The target is an ester cyclase from Actinomycetota, possibly one domain of the full protein: MSEQNKALVRKYYEEVINGRNLDAVVDYFADERIVEGVRRGCFSYFTAFPDLHVSLDELIAEGTAVFLRSTLTGTHDGEYKGIPPTGRHVAAEAGEVFRVADGKFVGYWCLTNVAGLMRQITEEQVAAAAPATV

The starting binder is a nanobody, numbered straight along its chain rather than by an antibody scheme: QVQLVESGGGLVQAGGSLRLSCAASGSISSFKLSGWYRQAPGKQRELVATITSGGTTNYADSVKGRFTISRDNAKNTVYLQMNSLKPEDTAVYYCRHDTIEGGEYQGYWGQGTQVTVSS

Folding the sequences together gives this model.
């Protein structure tokens, strides 16, 4: 059950988020209001960060709940929250809880570090140390 | 109702090239994201490439360097130039356009065009 629930979360991220298939959101979420919210939110990210990728850093399952800690990465190449593209590379962590019943998400909570994203795209550039060499 | 029609598929030998076209029944200038997807038999539909209305592109790793997506708003058409084709590229290819209208996400698929790459 826990492994099946974690596998559902991995499949969702592979197909919908990293695979850009927002039609498939309805196959994963039971509540139509959540489906539409997820579609709009993901579309906003895909247009602002066309190369966006989400890595799944930790999956923890207990009962019907799956907690995901993830990292969203991309390049700011489209408008995001009123800010025109800056070309900056960004990374932000997110935490999510999925509640699973009958092979679908029946509950969903998400918190993304938007403040960190906004800081990265609006922060004045500071002369940086050279990247670490191998 | 927006209709999308793919063309340019067919049979080609490995190492060959094809150019897919996706003609829309109306203006595509309002679509913020456009793309090409493909589906091989028994597999899930997978992303191939996207292009934003501003012209920024993104490619699946498996096609990067070989495929080029472009859009022409005057012709209401999105293209996929496929070079150095491999048998693994055999699939039905679908175009898609996406936007937000009236606060709601809207996405439109074409009917698909078959690409077959023989070894």
């Amino acid at each position: 059950m826990s492994e099946q629930n974690k596998a559902l979360v991995r499949k969702y991220y592979e197909e919908v988020i990293n695979g850009r298939n927002l039609d498939a959101v309805v196959d994963y979420f039971a509540d139509e209001r959540i489906v539409e919210g997820v579609r709009r939110g993901c579309f906003s990210y895909f247009t602002a960060f066309p190369d966006l990728h989400v890595s799944l850093d930790e999956l923890i399952a207990e009962g019907t709940a799956v907690f995901l800690r993830s990292t969203l990465t991309g390049t700011h190449d489209g408008e995001y929250k009123g800010i025109p593209p800056t070309g900056r590379h960004v990374a932000a962590e997110a935490g999510e809880v999925f509640r699973v019943a009958d092979g679908k998400f029946v509950g969903y909570w998400c918190l993304t570090n938007v403040a960190g994203l906004m800081r990265q795209i609006t922060e004045e550039q500071v002369a940086a140390a050279a990247p670490a060499t191998v | 109702q927006v209709q999308l029609v793919e063309s340019g598929g067919g049979l080609v030998q490995a190492g060959g090239s094809l150019r897919l076209s996706c003609a829309a029944s109306g203006s595509i200038s309002s679509f913020k994201l456009s793309g090409w997807y493909r589906q091989a038999p028994g597999k899930q539909r997978e992303l191939v490439a996207t292009i934003t209305s501003g012209g920024t592109t993104n490619y699946a790793d498996s096609v990067k360097g070989r495929f080029t997506i472009s859009r022409d708003n005057a012709k209401n058409t999105v293209y996929l130039q496929m070079n150095s084709l491999k048998p693994e590229d055999t699939a039905v290819y679908y175009c898609r356009h996406d936007t937000i209208e009236g606060g709601e996400y809207q996405g439109y698929w074409g009917q698909g065009t078959q690409v077959t790459v023989s070894s």

The site combines helical target residues (N18, G19, L22, D23, E36, R39, R40, F43, F46 and T47) with loop residues R20, P50 and D51. Every structure and binding effect here comes from a model's predictions, not from measurement. Each variant is compared with the parent, the best design so far.

Q: Binder T99, in CDR3, only grazes target F43. What does T99I do?

A: It brings a predicted loss, and the model cannot place the variant with confidence. So marginal a contact does little to explain why.

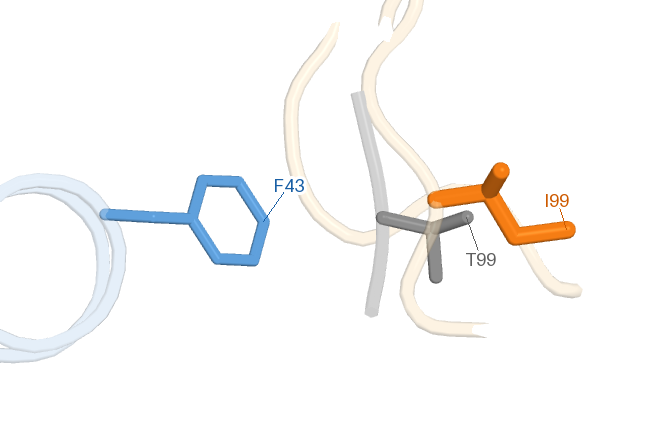
T99I overlaid on the parent's pose near F43, with the old side chain gray, the new one orange and target residues blue. Dashes in these pictures mark polar contacts in a single prediction; the text counts only contacts that most of the models share.

Q: Binder K32, in CDR1, rests on target F43, while G103 in CDR3 brushes target R40. How do K32Y and G103Y fare together?

A: The variant is inferior by the score and has no reliable pose. Two added rings may crowd the interface, but neither mutation can be blamed alone.

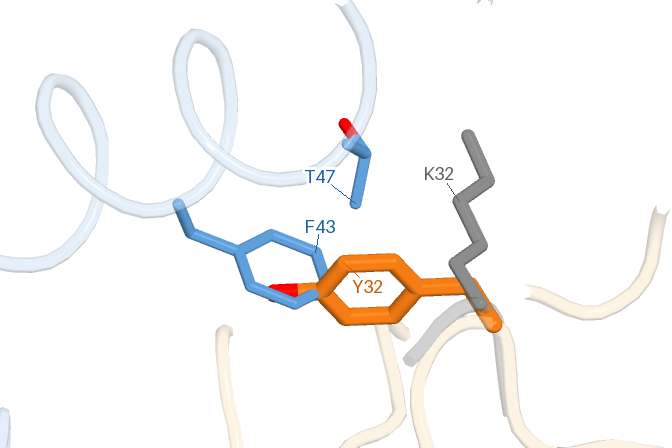
K32Y overlaid on the parent's pose, with target F43 and T47.

Q: Binder Y105, in CDR3, packs against target L22, R39 and F43, and its backbone hydrogen-bonds to E36. What follows from Y105H?

A: A predicted loss follows, with the binding mode uncertain. The smaller, more polar ring may be a poorer match for this surface.

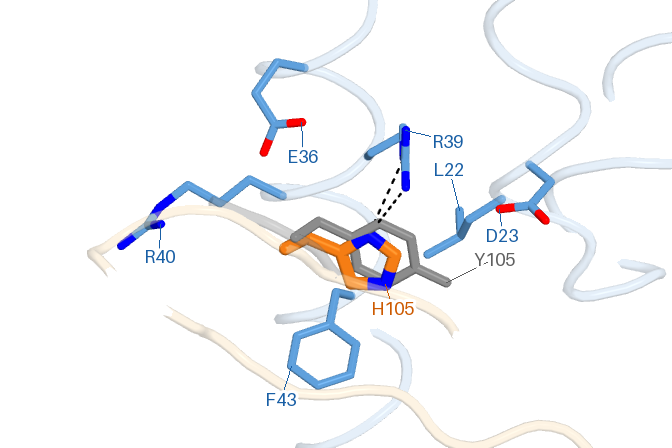
Y105H among target L22, D23, E36, R39, R40 and F43.

Q: Binder L33, in CDR1, lies against target F43. What is the effect of L33I?

A: The predicted gain is large, and this variant becomes the parent. I33 touches both F43 and F46, so branching nearer the backbone seems to fit this aromatic patch better. The gain comes even though binder E104 now sits near the like-charged target E36.

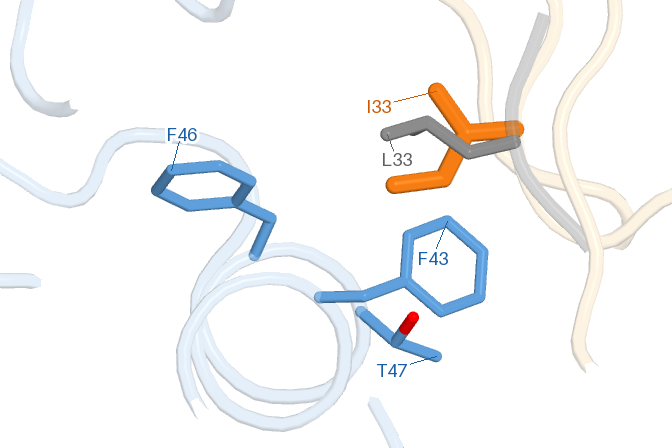
L33I beside target F43, F46 and T47.

Q: Binder Y105 contacts target L22, E36, R39 and F43. What happens with Y105F, which removes only its hydroxyl?

A: The variant is far inferior by the score and lacks a dependable pose. The hydroxyl appears to matter, though the contacts do not show why, since the hydrogen bond to E36 uses the binder's backbone.

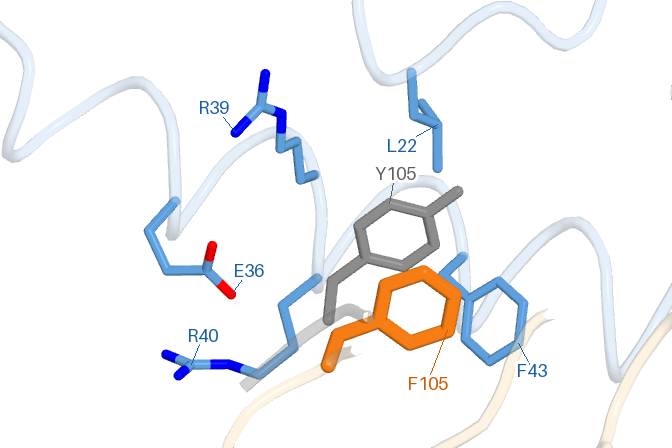
Y105F overlaid on the parent's pose, with target L22, E36, R39, R40 and F43.

Q: Binder D98, in CDR3, sits against target F43. How does D98M compare?

A: It produces a large predicted loss and no trustworthy placement. Methionine might seem a natural partner for phenylalanine, but the acidic group may be important here.

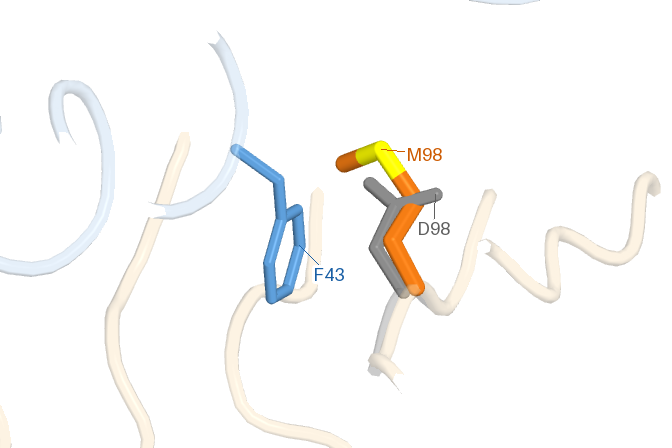
D98M next to target F43.

Q: Binder D98 and Y105 both touch target F43, and Y105 also meets L22, E36 and R39. What about D98T with Y105A?

A: By the score, the pair is far inferior, and its pose is unresolved. An acid and a large ring disappear together, so their costs cannot be separated.

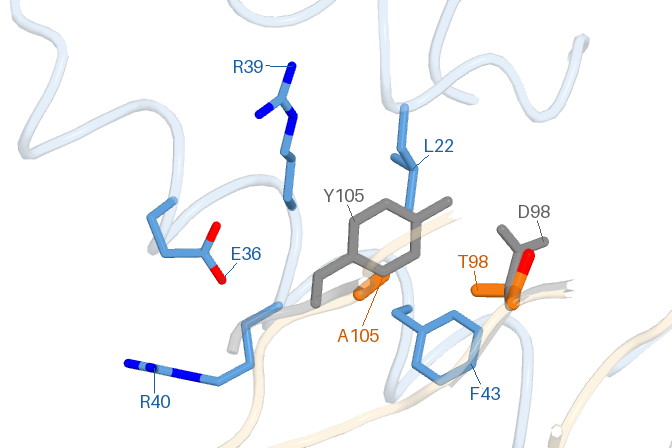
Y105A and D98T overlaid on the parent's pose, with target L22, E36, R39, R40 and F43.

Q: Binder N58, in CDR2, touches target P50 and D51, and R96 in CDR3 forms a salt bridge with target D23. What do N58F and R96N do?

A: They give a large predicted loss, with no convincing pose. Asparagine cannot keep the salt bridge, a plausible cause, though the bulky F58 could also contribute.

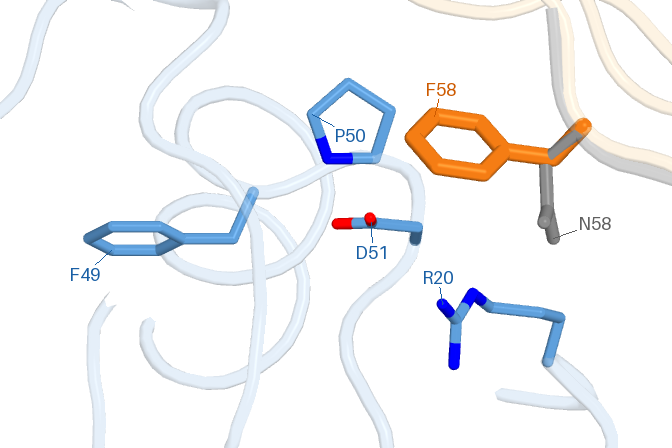
N58F overlaid on the parent's pose, with target R20, F49, P50 and D51.

Q: Binder D98 packs against target F43. What comes of lengthening it by one carbon, with D98E?

A: The result is a predicted gain, and E98 is carried forward. It still packs on F43. The extra methylene may improve that fit while keeping the charge that methionine lacks, although no salt bridge is evident.

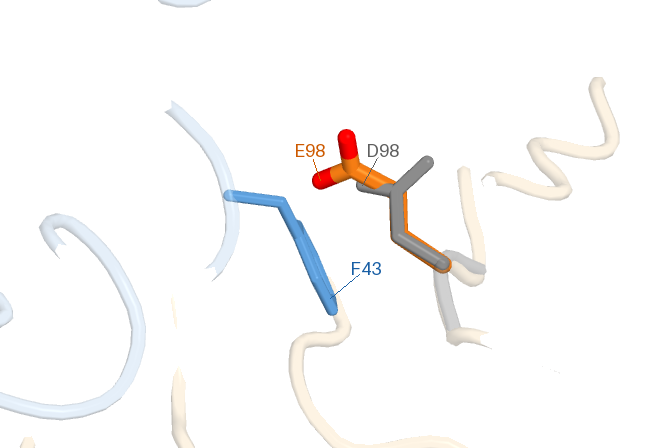
D98E next to target F43.

Q: Binder T56, in CDR2, touches target P50 and D77, while G102 in CDR3 has no lasting target contact. How does T56G with G102N perform?

A: This variant is superior by the score, and both mutations pass into the parent. G56 only skims P50, and N102 likewise makes no stable contact. The contacts do not explain the gain, and neither mutation can claim it alone.

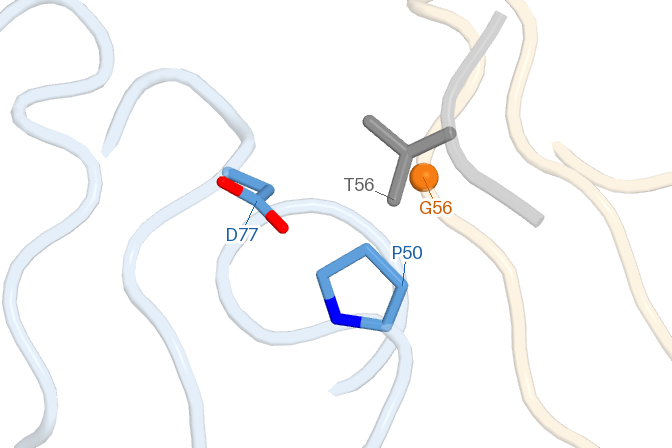
T56G near target P50 and D77.

Q: In the current parent, binder I33 packs against target F43, F46 and T47. What does I33T change?

A: The outcome is a predicted loss. T33 keeps only the F43 contact. Threonine is branched like isoleucine but shorter and more polar, so it probably covers less of the patch.

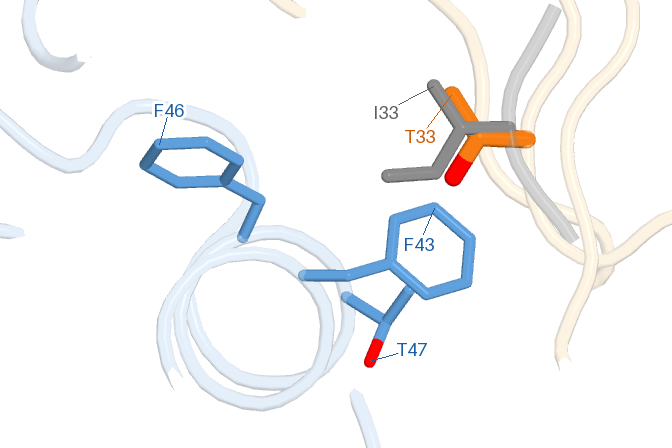
I33T beside target F43, F46 and T47.

Q: Binder T50, in CDR2, makes glancing contact with target P50. How does T50I fare?

A: It is far inferior by the score, and the model settles on no firm pose. Extra bulk or a lost hydroxyl could be responsible, but the slight original contact does not say which.

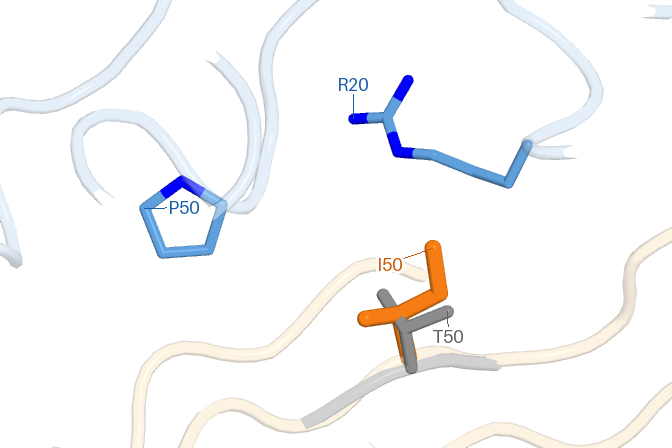
T50I overlaid on the parent's pose, with target R20 and P50.

Q: Binder I33 covers target F43, F46 and T47. What is the result of I33D?

A: A large predicted loss results, with no secure placement. Burying a charge against two phenylalanines is probably costly, consistent with the milder setback from neutral threonine.

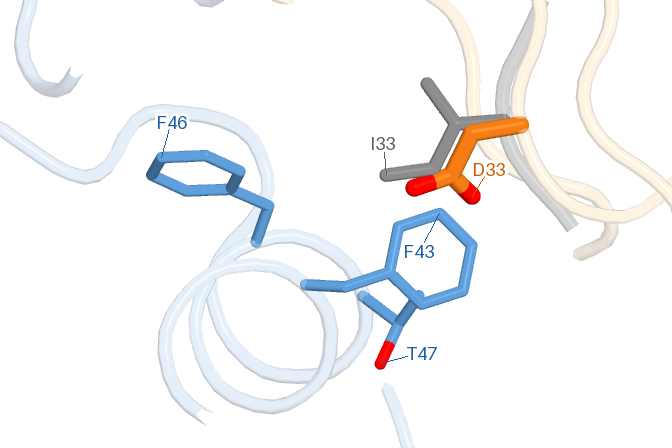
I33D overlaid on the parent's pose, with target F43, F46 and T47.

Q: Binder I33 meets target F43, F46 and T47, and Y105 meets L22, E36, R39 and F43. What happens with I33S and Y105M?

A: Together they are far inferior by the score, leaving the pose in doubt. Both mutations may weaken packing around F43, but their shares are unknown.

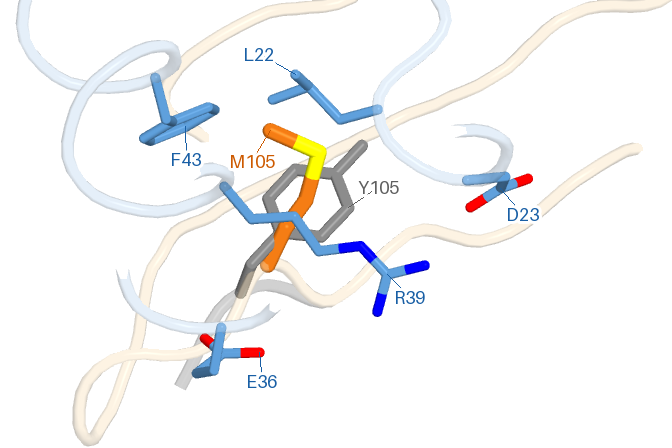
Y105M overlaid on the parent's pose, with target L22, D23, E36, R39 and F43.

Q: Binder N58 now packs on target D51, and R96 pairs with target D23. What do N58Q and R96H yield?

A: The predicted loss is large, and no pose is well supported. Histidine is shorter than arginine and mostly uncharged, so a broken salt bridge is again a suspect, though N58 changes too.

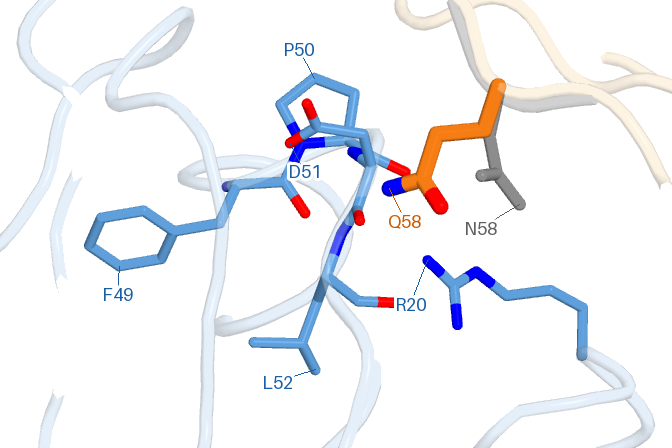
N58Q overlaid on the parent's pose, with target R20, F49, P50, D51 and L52.

Q: Binder E98 rests on target F43, while Y105 contacts L22, E36, R39 and F43. How do E98T and Y105T compare with the parent?

A: They bring a large predicted loss and no credible pose. Removing both the acid and the ring may undermine CDR3's fit, but this variant isolates neither.

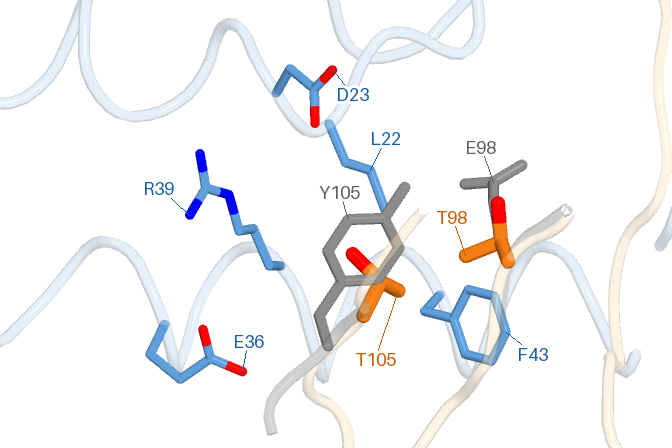
Y105T and E98T overlaid on the parent's pose, with target L22, D23, E36, R39 and F43.

The best design overall carries L33I, T56G, D98E and G102N. It is far superior to the start by the score, and its interface is predicted with confidence.

Its sequence is: QVQLVESGGGLVQAGGSLRLSCAASGSISSFKISGWYRQAPGKQRELVATITSGGGTNYADSVKGRFTISRDNAKNTVYLQMNSLKPEDTAVYYCRHETIENGEYQGYWGQGTQVTVSS

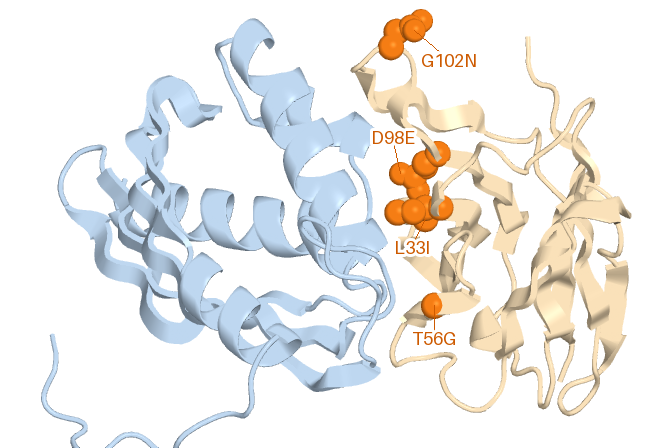
The whole final complex, with the target pale blue, the binder pale orange and side chains that differ from the start as orange spheres.

For this target, the predictions favor a binder that surrounds target F43, here with K32, I33, E98, I100 and Y105. Position 33 does best with a branched hydrophobic side chain: isoleucine reaches target F46 and T47 as well, and outperforms leucine, threonine and aspartate. Position 98 appears to need an acid, preferably glutamate. Position 105 favors tyrosine against target L22, R39 and F43, with even phenylalanine and histidine falling short.

Around that core, the modelled interface keeps hydrogen bonds from binder Y37 to the backbone of target R20, from W109 to target D23, and from the backbones of G103 and Y105 to target R40 and E36, respectively. The salt bridge from binder R96 to target D23 looks worth preserving, although R96 is only ever changed together with N58. Glycine at 56 and asparagine at 102 are favored as a pair.

The predictions argue against a polar or charged residue at binder position 33, dropping the acid at 98, replacing Y105 or the R96 and N58 pair, and adding bulk at the lightly touching positions 50 and 99 or at 32 and 103 together.